Q: What surface of the target does the binder cover?

A: It covers a patch made mostly of loops on a DUF2513 domain-containing protein from Salipiger, where exposed hydrophobic side chains lie beside acidic ones. All structures and binding changes here are computed predictions, not measurements.

Q: The target sequence is: MRRDDELIRQYMFEMEDSPEWVVWFMPDEGNEEEEAKYYHLRLLADEGFLQETGPNGCNFRITNAGHDFIGMMRDEGLWKQMKIRASTVVPRYGLRLLFEVGNAIVRNRLTELGVPLN

The starting design, a 67-residue minibinder, is: SMSLKERGKEILERYAGTDDRDELIDMLDELNVLMAQFGAYDDADEEIVEAAMKAYRRARRRLRELQ

Computed backbone of the complex, before any changes:
């Protein structure tokens, strides 16, 4: 199953907008949309943007790093730049690289407004 | 205040064996909150979790069949 960056963005917004700070999500058997959602939540947990907990898993909370990532995602210009620059370095970039590119852009924003490099 | 174990028992008793579409939806919503709270407070009762999971799966299956 292939990761979709816009689904990553959508699910993190849904998590932040939830009235609950822990969300339980178990995909229904044979439901492709829900299975894809769970796959994306697991990828976010693998990189530490979510934490999966609970007696049978499927409980997710946003970590501090996850909130930092969301802050970048909500800035449309920054989000687009992150994807462009990450893909220039590695065509099939991971979530960790995407986040690290965002951190680099934020650090340099005071002295240099983005013109794509490469 | 009602423990998560007692809340779980109440939900399972209230909706025991239902095939009503609206009741199935309500039970799924309440079980979802219960399971989230078990994760949040790390205070899960093993027997209630297992029963809640069975009821959740049954309700999802029944709703698919009613479509």

Each candidate makes swaps in the best binder so far, the parent. How would you classify A40->Q with A44->I: enhancing, neutral or detrimental?

A: A40, on helix 2, rests against target W21 and V22, and A44, in the following loop, against target P55. The predicted effect is detrimental. Q40 keeps both partners but I44 loses P55, so the loop may suit a branched side chain poorly.

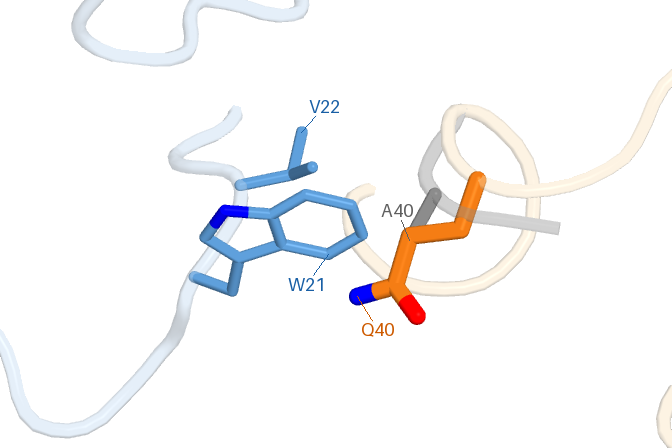
A40->Q beside target W21 and V22, with the old side chain gray, the new one orange and target residues blue. Only one of the repeated predictions is pictured each time, with dashes for its possible hydrogen bonds; the description keeps to bonds found in a majority of the models.

Q: What's the verdict on A40->L, A44->G and R64->K?

A: The same alanines change, along with R64 on helix 3, which forms a salt bridge with target D28. Unfavourable, with weaker predicted binding. No reliable pose emerges, so contacts cannot explain it, though glycine may loosen the loop.

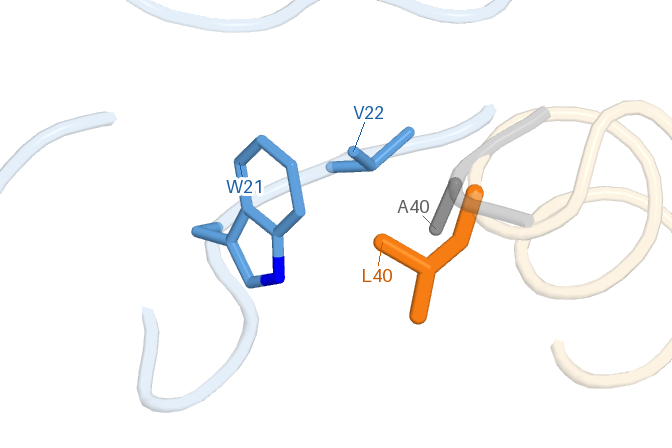
A40->L beside target W21 and V22.

Q: Do A36->L, G39->Y and Y56->I hurt or help?

A: On helix 2, A36 grazes target V22, W24 and N59, and G39 grazes target V22, T53, G54 and N59. Y56, on helix 3, lies against target W24 and M26. The swaps are predicted to hurt badly, leaving the pose uncertain. Tyrosine may not fit where glycine sits, and isoleucine lacks the broad ring of Y56.

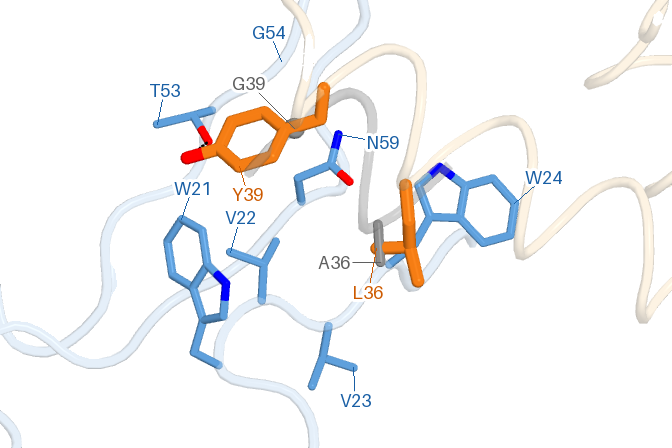
G39->Y and A36->L among target W21, V22, W24, T53, G54 and N59.

Q: How do you classify A36->F, A44->E, V49->I and R57->T?

A: A36 makes only light contact, A44 and V49 flank target P55, and R57 on helix 3 brushes target M26. Strongly detrimental, by prediction. No dependable pose results, so crowding around P55 is only a guess.

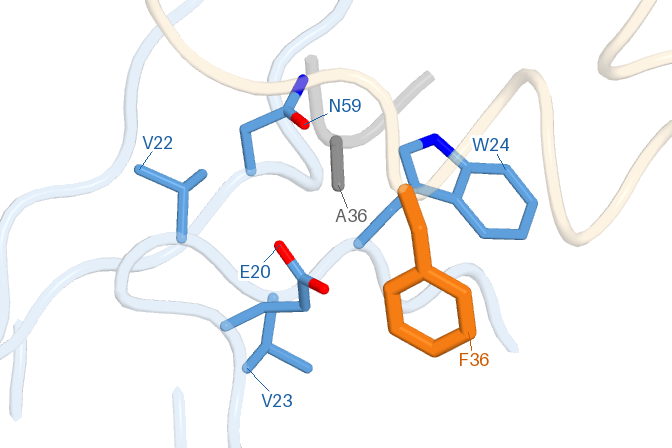
A36->F near target E20, V22, V23, W24 and N59.

Q: And the verdict on N32->Q, M35->I and R64->Y?

A: N32 and M35, on helix 2, both touch target W24, and N32 hydrogen-bonds to its backbone. R64 pairs with target D28. Unfavourable, with far weaker binding expected. The binder's placement becomes uncertain, perhaps because two separate anchors are disturbed together.

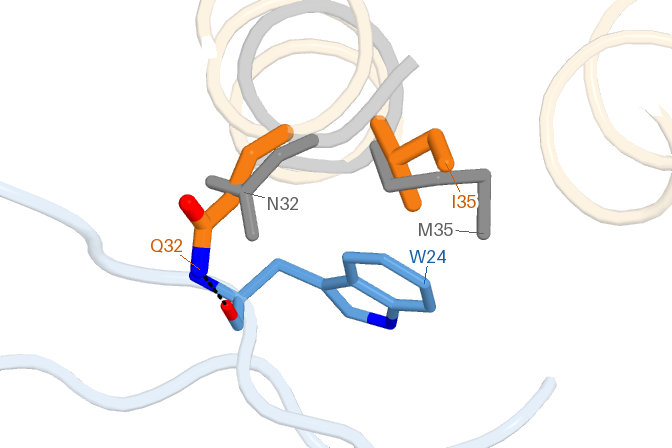
M35->I and N32->Q beside target W24.

Q: Does V49->A with E50->D hurt or help?

A: Both sit on helix 3, where V49 touches target P55 and E50 has no lasting partner. It helps predicted binding, and this candidate becomes the parent. A49 still meets P55, and D50 grazes target N56. Binder F38 now reaches P55 and binder M35 and M53 reach N56, although M53 leaves target W24. Shorter side chains may let this target loop settle closer.

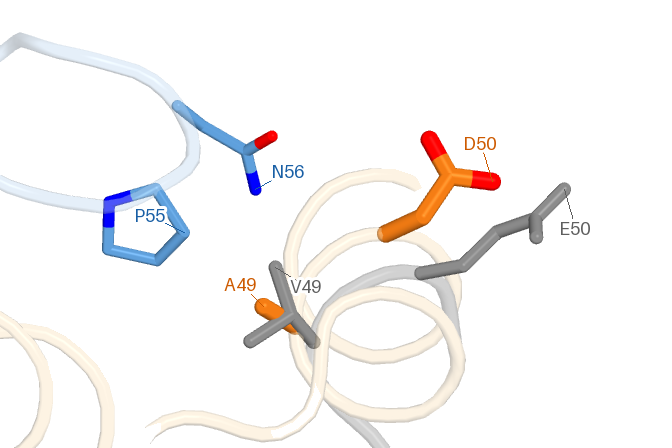
V49->A and E50->D beside target P55 and N56.

Q: Is F38->V with A40->K enhancing, neutral or detrimental?

A: On helix 2, F38 contacts target P55, and A40 contacts target W21 and V22. Enhancing, in the prediction, so both swaps carry forward. V38 retains P55, while K40 keeps both partners and adds a salt bridge to target E20. Lysine plausibly suits this spot because its carbon chain covers hydrophobic surface while its tip reaches the acid, though V38 may share the credit. Binder G39 gains a backbone hydrogen bond to target T53, while binder N32 and M35 lose some packing.

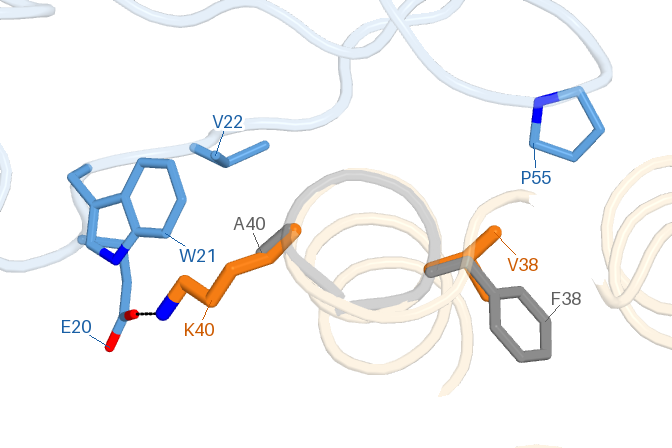
A40->K and F38->V with target E20, W21, V22 and P55.

Q: What's the verdict on A36->L, D50->E, Y56->H and R60->K?

A: A36 and D50 make glancing contacts, Y56 covers target W24 and M26, and R60 on helix 3 bridges target D28 and E34. Unfavourable, with much weaker computed binding. L36 reaches target E20 and V22, and H56 keeps its partners, but K60 loses E34 and binder N32 loses its hydrogen bond. Lysine may span two acids less readily than arginine's broad charged head does.

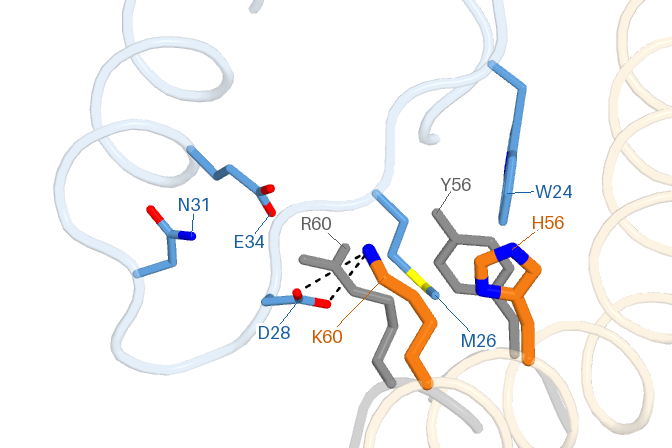
R60->K and Y56->H with target W24, M26, D28 and E34.

Q: Do A49->V, D50->K, R57->K and R60->A hurt or help?

A: A49 skims target P55 and N56, D50 skims N56, R57 now leans on target M26, and R60 holds target D28 and E34. They hurt predicted binding severely. There is no trustworthy pose, but alanine cannot form R60's salt bridges, which is a likely cost.

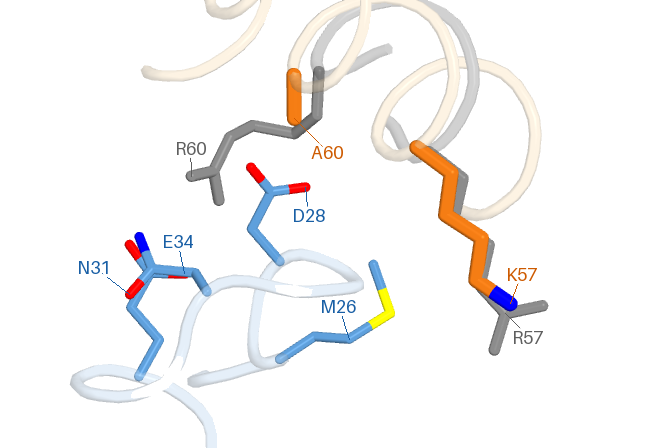
R60->A and R57->K with target M26, D28 and E34.

Q: How would you classify M35->F with R60->K?

A: M35 lies against target W24, its backbone hydrogen-bonding to target N59, and R60 pairs with its two acids. The modelled effect is strongly detrimental, with no settled pose. A rigid ring may fit worse than flexible methionine, though the lysine could also be responsible.

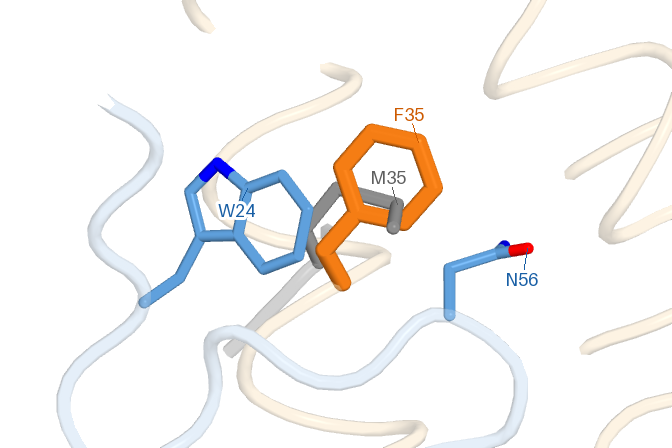
M35->F beside target W24 and N56.

Q: What's the verdict on G39->T, E46->P, R57->E and R60->Q?

A: G39's backbone bonds to target T53, E46 on helix 3 grazes target P55, and the arginines meet target M26, D28 and E34. Unfavourable: predicted binding falls sharply. The pose is unresolved, but removing two positive charges and adding a negative one probably suits this acidic patch poorly.

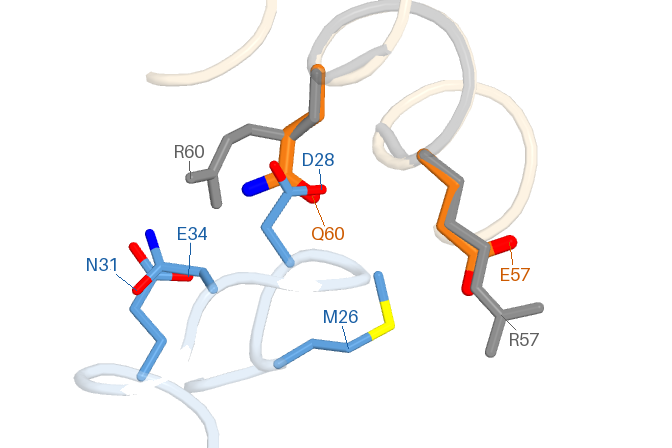
R60->Q and R57->E, laid onto the parent's pose, near target M26, D28 and E34.

Q: Do M53->I, R60->K and R64->Y hurt or help?

A: M53, on helix 3, contacts target M26 and N56. Both arginines pair with target D28, and R60 also with target E34. The swaps are expected to hurt. I53 keeps its partners and K60 holds both acids this time, but Y64 makes no stable contact and binder Y56 loses M26. Those two losses may explain the decline.

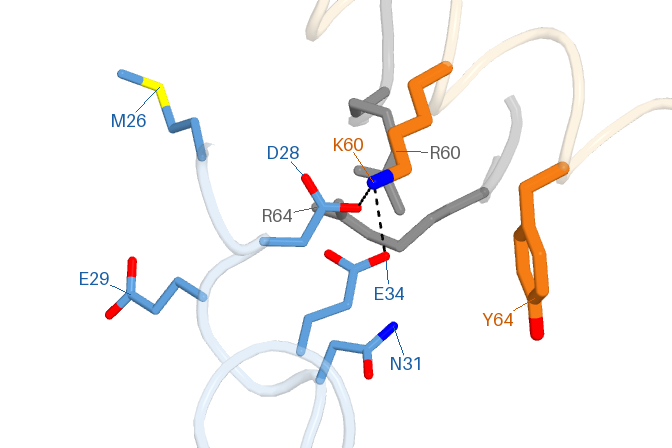
R60->K and R64->Y with target M26, D28, E29 and E34.

Q: Is A36->I with E46->K enhancing, neutral or detrimental?

A: A36 lightly touches target V22, W24 and N59, as E46 does target P55. Neutral: predicted binding is about the same, and the parent stays. I36 meets target E20 and V23, and K46 lies against P55 and hydrogen-bonds to its backbone. Binder N32 loses its bond to W24, possibly offsetting those gains.

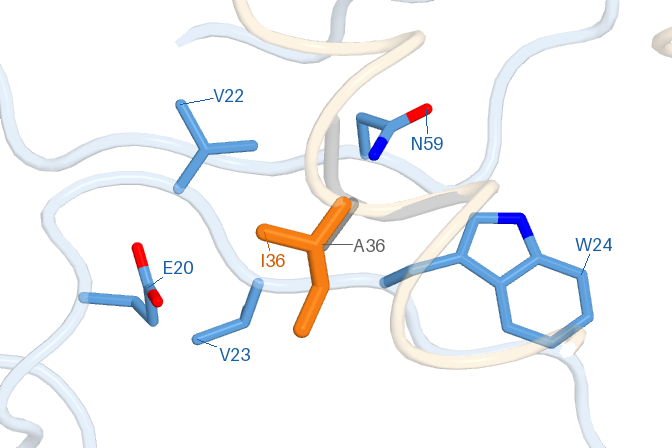
A36->I among target E20, V22, V23, W24 and N59.

Q: What's the verdict on A36->I and E46->K together with R21->E and N32->H?

A: A36 and E46 start with the same faint contacts. On helix 2, binder R21 has no regular partner, and N32 bonds to the backbone of target W24. Favourable: predicted binding improves, and all four enter the parent. H32 packs against W24, I36 against target E20 and K46 against target P55, while E21 stays out of contact. Comparison with the previous candidate points to the added pair, perhaps through histidine's ring meeting tryptophan, but neither swap is isolated.

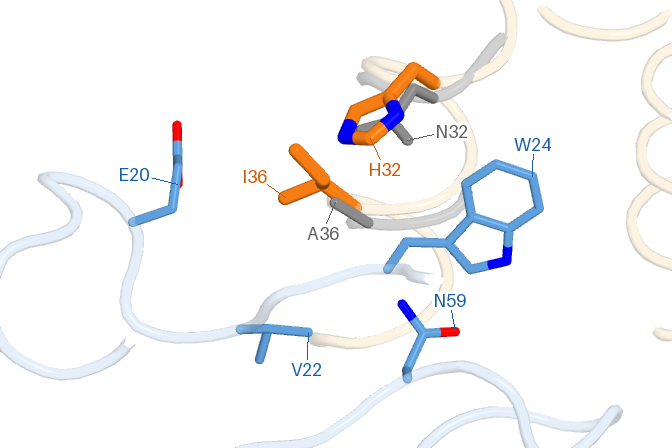
A36->I and N32->H with target E20, V22, W24 and N59.

Q: Does K40->L with M53->I hurt or help?

A: K40 pairs with target E20 and covers target W21 and V22, while M53 touches target M26 and N56. It hurts, by prediction. Both replacements keep the packing, but the salt bridge disappears, as do backbone hydrogen bonds from binder G39 to target T53 and binder A49 to target N56. Hydrophobic contact alone seems a poor substitute.

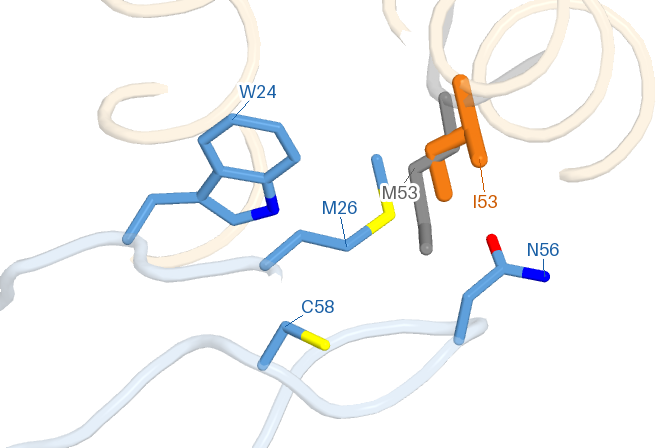
M53->I among target W24, M26, N56 and C58.

Q: How do you classify I36->T, R60->Q and R64->Q?

A: I36 touches target E20, R60 bridges target D28 and E34, and R64 bridges D28. Strongly detrimental to computed affinity. T36 and Q64 make only faint contacts, and Q60 hydrogen-bonds to D28. Binder R57 gains a bond to the backbone of target P27, but hydrogen bonds apparently cannot replace the lost charge pairs.

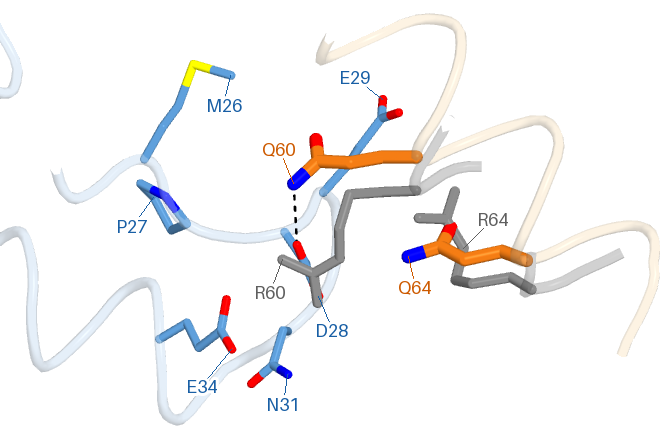
R60->Q and R64->Q with target P27, D28, E29 and E34.

Q: And the verdict on M35->Y, K46->W and R57->M?

A: These rest on target W24, P55 and M26, respectively. Unfavourable, with far weaker binding predicted. All three keep their partners, and binder A49 and R60 even gain contacts, so the contacts do not explain the drop. Added bulk or the loss of two positive charges might.

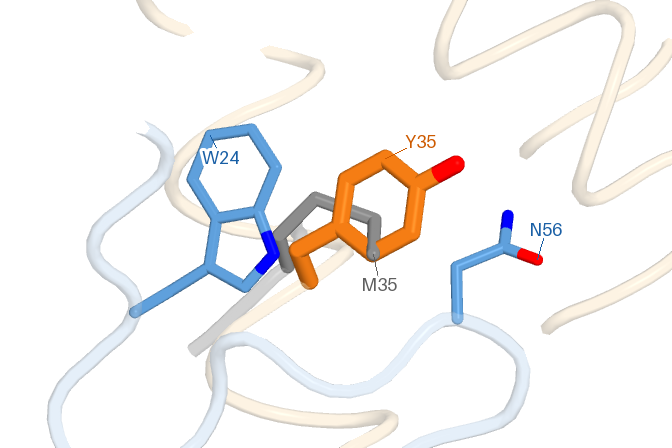
M35->Y beside target W24 and N56.

Q: Do A16->E, L34->F and D42->P hurt or help?

A: Binder A16 and D42 lie in loops and L34 on helix 2, none in steady contact with the target. The swaps help predicted binding and are kept. The new residues also lack target partners, while binder M35 regains target N56 and binder A49 loses its backbone bond there. The contacts give no clear reason, though proline might stiffen the loop between the two binding helices.

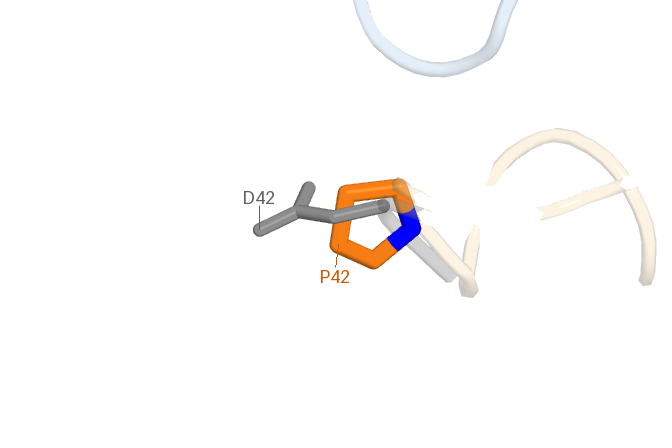
D42->P, with no target residue close enough to be drawn.

Q: Which design is best overall?

A: That last candidate, which has a confidently modelled interface and far better predicted binding than the start. It carries A16->E, R21->E, N32->H, L34->F, A36->I, F38->V, A40->K, D42->P, E46->K, V49->A and E50->D.

Its sequence is: SMSLKERGKEILERYEGTDDEDELIDMLDELHVFMIQVGKYPDADKEIADAAMKAYRRARRRLRELQ

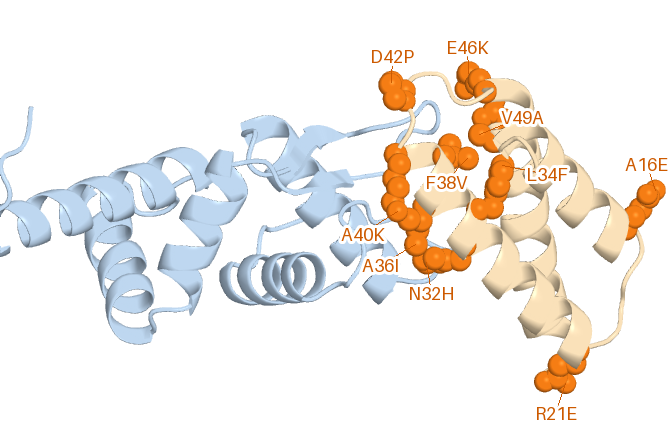
The final complex, with the target pale blue, the binder pale orange and side chains that differ from the start as orange spheres.

Q: What does this target want from a binder?

A: The predictions favour hydrophobic packing flanked by positive charge. On helix 3, that means arginines facing the acids: in the final design, R60 pairs with target D28 and E34, R61 with target E29, and R64 with D28 and E29. On helix 2, it means K40 lying across target W21 and V22 to reach target E20, which I36 also touches.

Between them, the favoured cover for target W24 and M26 combines rings at binder H32 and Y56 with long, flexible chains at M35, M53 and R57. Around the target loop from T53 to N56, the predictions favour small residues at binder G39, A44 and A49, with V38 and K46 against target P55.

They disfavour replacing R60 or R64, even with lysine, putting branched or aromatic side chains at binder position 35, and enlarging G39 or A44. Because every candidate combines swaps, these preferences are inferred from patterns across candidates.